# A minibinder for an actinomycete cupin domain protein

The target was a cupin domain-containing protein from Actinomycetes, and the sequence used may be one domain of it. Cupins are named for their barrel-like fold of β-strands. The binder was a single chain of 81 residues. Structures and outcomes alike were computed, and nothing here has been checked by experiment.

Target sequence: MPLARGQVKHALPTLGENTATVVVQHIVMPPGGTTGWHYHPGPLLVVVSQGTLTHTLASDLSTETATAGQAFVEAAGLEHGHVGDNLGTEDLIMYAVYFLPAPDSPLAIDMDLPRPGPAGEPDTAPHP

Starting binder sequence: MKHIVIIVQFPEDAPPDDLELVRDILRQIRELVEEEGEVDPDDYDLSASILPDGTLRIDISAKTKEDANLVAAYALEVLFQ

Co-folded model of the target and the binder:
């Protein structure tokens, strides 16, 4: 029942000013999975509970990883586009907390970017 | 009043349609708000329901946006514990 622990309290003062709706989403991404390039209309907190998220920024192609027990904040807006990949061999399990400006805000907005990466895109059902 | 809605998509299983779980979550949120002492109990309201698709909806209202944000943060801490 409990979601992943411990990281939310530090995020709130930065994230809450324009938030109308908070969505908490459980995401399971099998090995080789990808989010595709996207950005968000509001900031979000990502908490990894299993596996490793490889997170690449569209702006400079810098890459960071987060593993179980780690969390990070993603800024909103087109300037903060990114892609998440599961390059490991186990399921990546994470929780995303979206701080959305309106009740009808999308969780993410796809970007049409020229660097699709080498991994095959999963032809999966709509965003988890 | 200022309003925040929290939508929780539970992992894997359909969330329980047991009102006891919902009541316990709300009780824990109110206890955390009281323990921290930053929001006056008379200045906010909480309610929650299970939606037809099995998600949990928590509705927060408060007199100020700052109070609504704090209550939302406490709610998230309860959900992540």
């Amino acid at each position: 029942m409990p979601l992943a622990r411990g990281q939310v309290k530090h995020a709130l003062p930065t994230l809450g000013e324009n938030t109308a709706t908070v969505v908490v989403q459980h995401i399971v991404m099998p090995p080789g999975g990808t989010t595709g390039w996207h950005y968000h209309p509001g900031p979000l907190l990502v908490v990894v509970s299993q596996g490793t998220l490889t997170h690449t920024l569209a702006s400079d192609l810098s890459t960071e990883t987060a593993t179980a027990g780690q969390a990070f904040v993603e800024a909103a807006g087109l300037e903060h586009g990114h892609v998440g990949d599961n390059l490991g061999t186990e399921d990546l399990i994470m929780y995303a907390v979206y701080f959305l400006p309106a009740p009808d805000s999308p969780l993410a907005i796809d970007m049409d970017l020229p660097r699709p990466g080498p991994a095959g895109e999963p032809d999966t059902a709509p965003h988890p | 009043m200022k309003h925040i809605v929290i939508i929780v998509q539970f992992p894997e299983d359909a969330p329980p349609d047991d009102l006891e779980l919902v009541r316990d979550i709300l009780r824990q949120i109110r206890e955390l708000v009281e323990e921290e002492g930053e929001v006056d109990p008379d200045d906010y309201d909480l309610s929650a329901s299970i939606l037809p698709d099995g998600t949990l909806r928590i509705d927060i209202s408060a007199k100020t946006k700052e109070d609504a944000n704090l209550v939302a943060a406490y709610a998230l801490e309860v959900l992540f514990q």

## The site and the starting interface

The site combined the target's N-terminal segment (M1 to K9), the loop from L12 to T19, the strand from A20 to H26, and V47, Y95, V97 and F99 on neighboring strands. It was mostly nonpolar, with charge at K9 and E17.

Two parts of the binder met it. Strand 1 paired with the target's A20–H26 strand through backbone hydrogen bonds from V5, I7 and Q9. Helix 2 lay over the rest: K65 and N69 bonded to the backbone of the target loop, A73 sat on the target's L12, and L76 and F80 covered its nonpolar residues. Each mutant below was compared with the parent, the best design so far, and replaced it only if its predicted effect was positive.

## The C-terminal end of helix 2

The first mutant carried F80Y, near the end of helix 2. Its predicted effect was strongly negative. In the parent, F80 lay against the target's L3, A4, V8, Y95 and V97, a largely nonpolar pocket. Y80 had no reliably modelled position, so its contacts could not be read. The likely problem was the hydroxyl group, which puts polarity into a greasy setting.

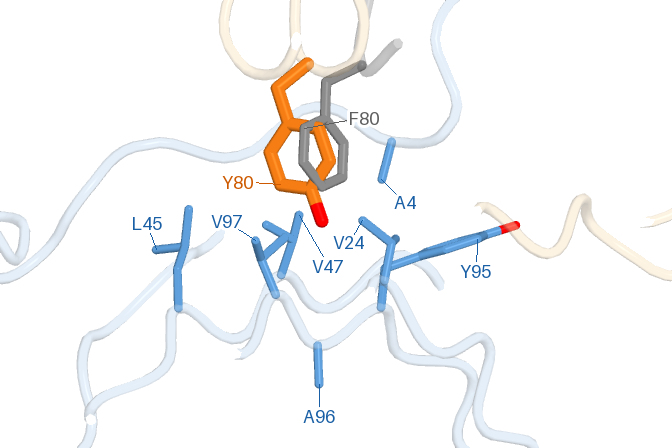
Close-up of F80Y, with the old side chain in gray, the new one in orange and target residues including V47, Y95 and V97 in blue. Throughout, dashed lines are the polar contacts of just the one model drawn; the text goes by what most predictions agree on, which may be fewer bonds.

The next replacement was E77P, one turn earlier in the helix. The predicted effect was negative, and the parent stayed. E77 had rested against the target's K9; P77 made only marginal contact with the target's V8, and the binder's L76 lost its packing on V22. Proline fits poorly within a helix, which may be why.

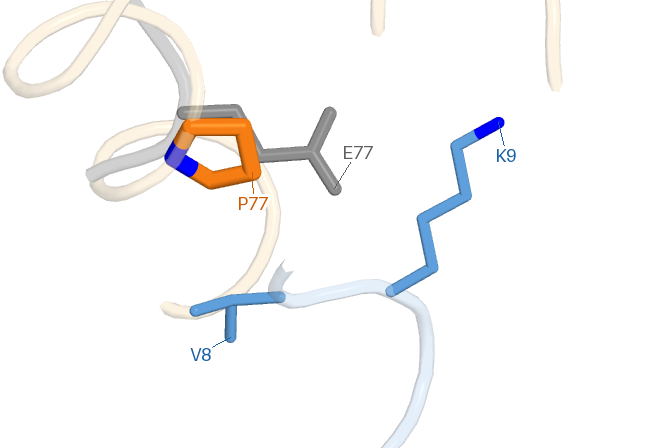
Close-up of E77P, with the target's V8 and K9.

## Strand 1 and the two ends of helix 2

I7Y changed a residue in the middle of strand 1. The predicted effect was positive, and this mutant became the parent. I7 had paired with the target's V22 and V24 through its backbone while its side chain touched V23. Y7 kept the pairing and reached T21 as well as V23. The larger aromatic ring probably covered more of the target strand.

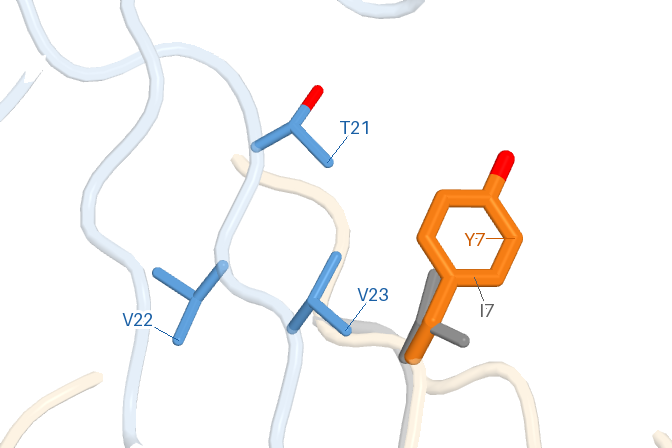
Close-up of I7Y, with the target's T21, V22 and V23.

K65L, towards the start of helix 2, had a strongly negative predicted effect. The side chain of K65 had bonded to the backbone of the target's T19 and lain against E17. L65 still touched E17, but the hydrogen bond was gone, as was one between the backbones of the binder's V5 and the target's A20. New contacts elsewhere, including a salt bridge from the binder's E38 to the target's K9, did not make up for this. Leucine's side chain cannot hydrogen bond, a plausible reason for the drop.

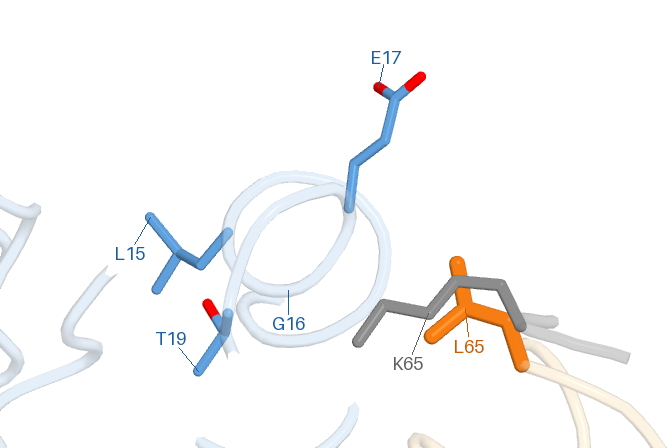
Close-up of K65L, with the target's L15, G16, E17 and T19.

F80M returned to the position where tyrosine had been tried. This time the predicted effect was neutral, so the parent was kept. M80 still packed against the target's Y95 and V97 and gained V47, though it gave up L3 and V24. Its backbone also bonded to R5. Methionine is nonpolar like phenylalanine, which may explain why the pocket accepted it.

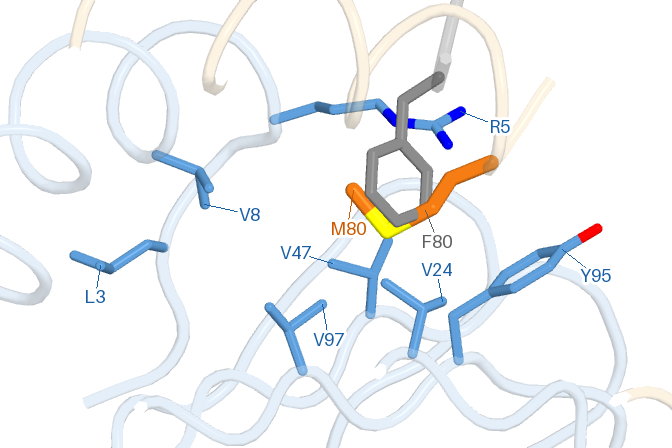
Close-up of F80M, with target residues including L3, R5, V47, Y95 and V97.

With V8I, on strand 1, the predicted effect was positive, and the parent changed again. The binder's V8 had touched only the target's V24. I8 kept that contact and added L3, and the binder's L79 now met L3 too. The extra carbon probably filled space beside these nonpolar residues.

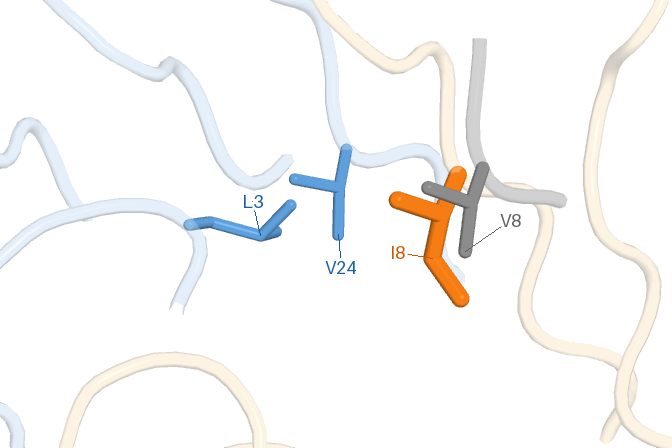
Close-up of V8I, with the target's L3 and V24.

## The middle of helix 2

A72L enlarged a small residue facing the target loop, and the predicted effect was negative. A72 had rested on the target's L15, whereas L72 turned up against V22 and the whole binder shifted. K65 lost its bond to T19, and both I8 and F10 lost L3. Leucine was probably too bulky for the space alanine had occupied.

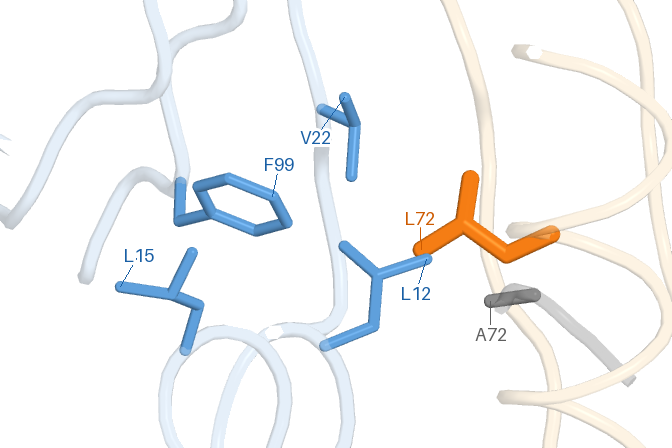
Close-up of A72L, with the target's L12, L15, V22 and F99.

A73N altered the neighboring residue. Its predicted effect was also negative, leaving the parent in place. Both A73 and N73 touched the target's L12, so the direct contact survived. Around it, the binder's L70 lost L12 and A72 lost L15, while L76 and E77 gained contacts with L12 and K9. A polar amide set against leucine may have been the cost.

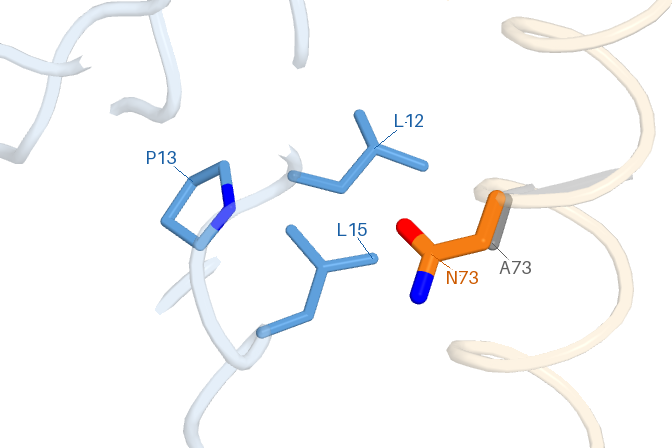
Close-up of A73N, with the target's L12, P13 and L15.

N69D replaced an amide with a carboxylate of almost the same size, and the predicted effect was strongly negative. The side chain of N69 had bonded to the backbone of the target's L15 and packed on that residue. D69 did neither, and grazed L12, G16 and E17. K65, L70 and A72 also lost their contacts with the loop. A likely factor was the new negative charge close to the target's E17.

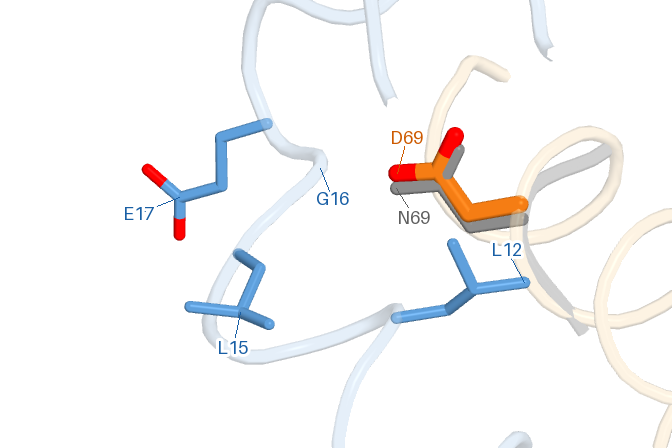
Close-up of N69D, with the target's L12, L15, G16 and E17.

L76M exchanged one nonpolar side chain for another, yet the predicted effect was negative. L76 had packed on the target's V97 and F99; M76 pointed instead to L12, V22 and V24. N69 lost its bond and its packing at L15, and K65 lost E17. Polarity cannot account for the result, but the loss of V97 and F99 might.

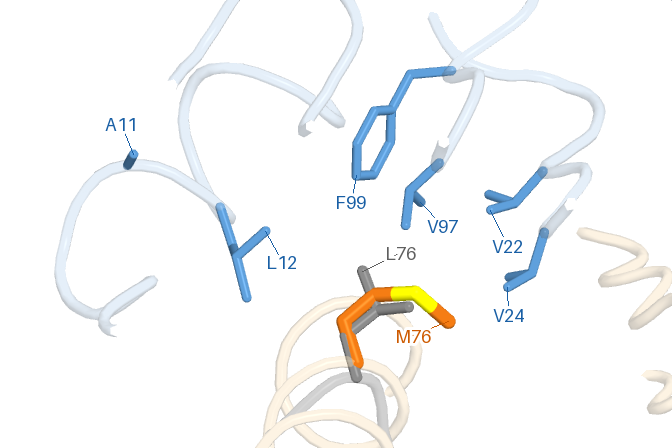
Close-up of L76M, with target residues including L12, V22, V24, V97 and F99.

## Both surfaces revisited

Y7E put an acid where the parent had its tyrosine on strand 1. The predicted effect was strongly negative. E7 kept the backbone pairing with the target's V22 and V24, but its side chain no longer packed on T21 or V23. On helix 2, L70, A72 and L79 each lost a contact with the target. A charged side chain is a poor stand-in for an aromatic ring against valine, which probably mattered here.

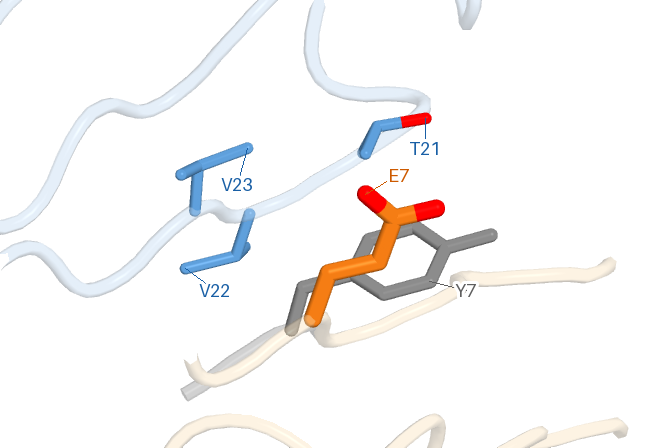
Close-up of Y7E, with the target's T21, V22 and V23.

E77D kept the charge but shortened the side chain, and the predicted effect was negative. In this parent E77 only brushed the target's V8, and D77 had no lasting contact at all. The binder's F80 lost V8, while L70 and A72 lost L12 and L15. Since so little direct contact was at stake, aspartate's weaker preference for helices is a possible cause.

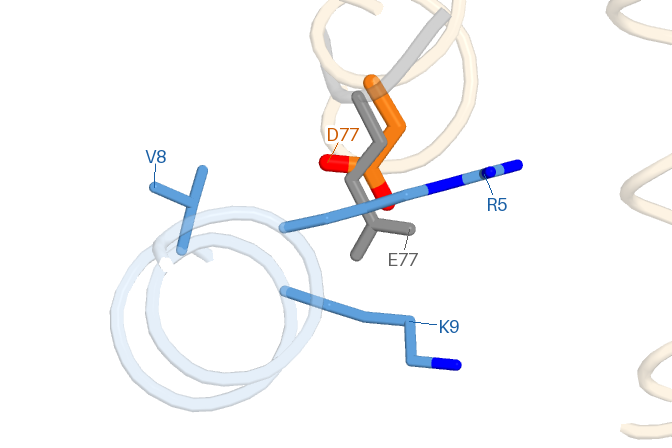
Close-up of E77D, with the target's R5, V8 and K9.

A73L tested a larger nonpolar residue where asparagine had been tried. The predicted effect was neutral, and the parent remained. L73 touched the target's L12 and L15, and L76 gained L12 and V22, but L70 and A72 gave up their own contacts with the loop. Leucine's nonpolar character suits this spot, and the gains and losses may have canceled out.

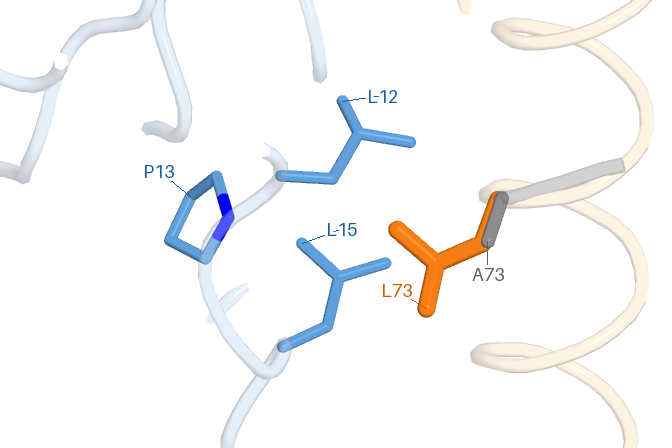
Close-up of A73L, with the target's L12, P13 and L15.

F80R placed a positive charge in the pocket at the end of helix 2. The predicted effect was strongly negative. F80 had by now packed on the target's L3, A4, V8, V24, V47, Y95 and V97. R80 could not be placed with confidence, so no new contacts can be described. Burying a charge among nonpolar residues is usually costly, a reasonable explanation here.

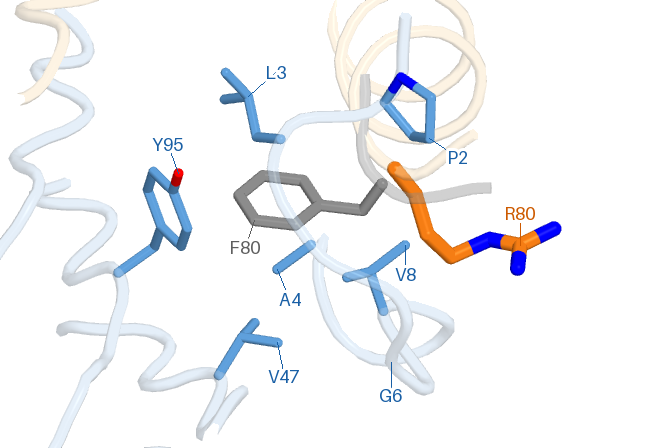
Close-up of F80R, the mutant laid onto the earlier design's pose, with target residues including L3, V8, V47 and Y95.

I6L moved a branch point within a side chain on strand 1. The predicted effect was positive, and the mutant became the parent. Both I6 and L6 packed on the target's V22. The visible change was next door, where the side chain of Q9 now bonded to the backbone of H26 and packed on it. Why L6 should favor this is not clear from the contacts.

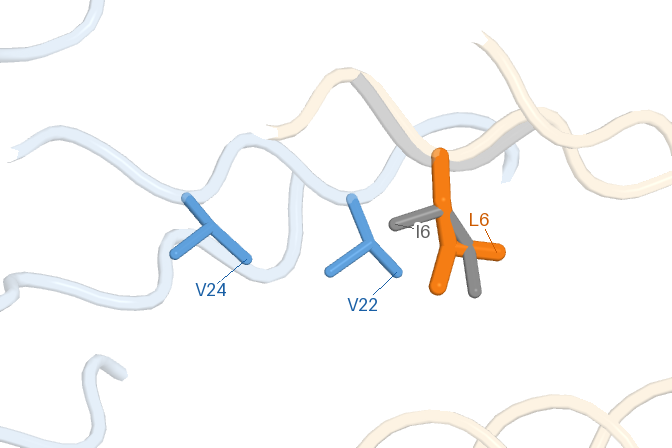
Close-up of I6L, with the target's V22 and V24.

## Strand 3 and the end of helix 2

L56I lay on strand 3, where neither the old nor the new side chain had a lasting contact with the target. Even so, the predicted effect was strongly negative. Q9 lost both its bond to H26 and its packing there, and I8 lost L3. The contacts do not show how a change at position 56 led to this.

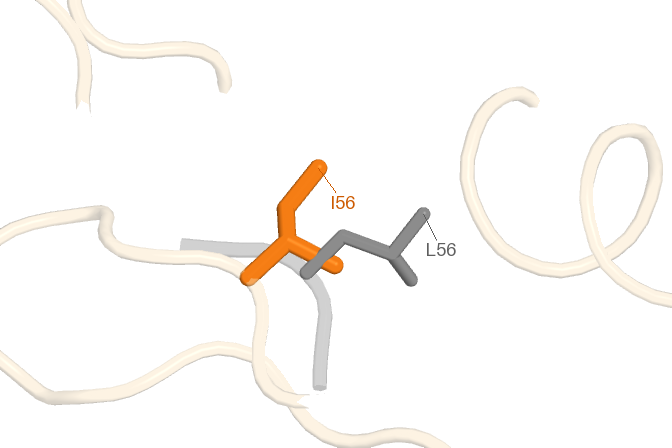
Close-up of L56I, where no target residue is close enough to be drawn.

L79A trimmed a residue near the end of helix 2, and the predicted effect was negative. L79 had packed on the target's L3 and bonded to it backbone to backbone. A79 lost both and only skimmed M1, while I8 and F10 also let go of L3. The small alanine side chain probably left L3 poorly covered.

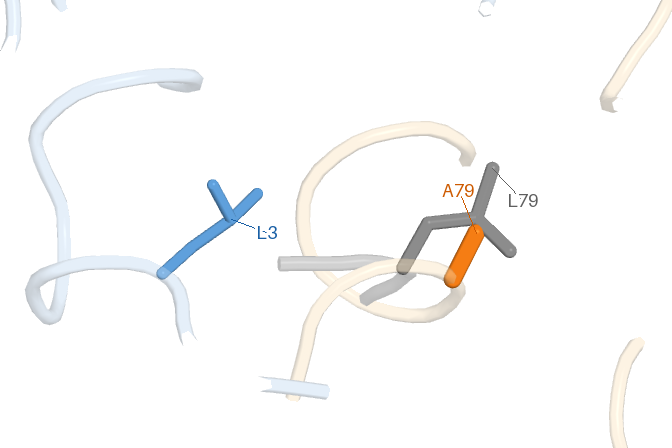
Close-up of L79A, with the target's L3.

## The best design

The best design was the I6L mutant, which also carried I7Y and V8I. Compared with the starting binder, its overall predicted effect was strongly positive, and its interface was modelled with confidence.

Final binder sequence: MKHIVLYIQFPEDAPPDDLELVRDILRQIRELVEEEGEVDPDDYDLSASILPDGTLRIDISAKTKEDANLVAAYALEVLFQ

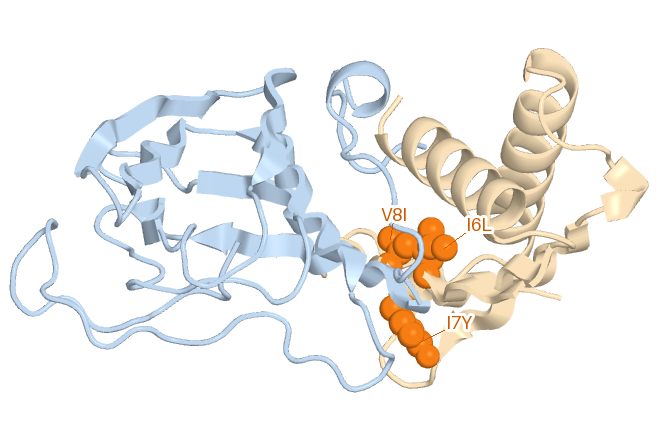
The whole final complex, with the target in pale blue, the binder in pale orange and the side chains that differ from the start as orange spheres.

## What this target wants from a binder

The predictions favor a strand paired with the target's A20–H26 strand, carrying nonpolar side chains of good size. Leucine was preferred to isoleucine at position 6, and isoleucine to valine at 8. At position 7 tyrosine did better than isoleucine, while glutamate did badly despite keeping the backbone pairing.

On helix 2, the predictions favor a nonpolar residue at 80, where phenylalanine and methionine were equivalent and tyrosine and arginine were not tolerated. Leucine was the better choice at 76 and 79, facing V97 and F99 and covering L3. The target loop called for side chains that bond to its backbone: lysine at 65 and asparagine at 69, with no acid at 69.

Position 72 favored alanine over leucine. Position 73 accepted either, but not asparagine. Glutamate at 77 was preferred to proline and aspartate, perhaps more for the helix than for contact. Leucine at 56 is also best left alone, although the reason remains unknown.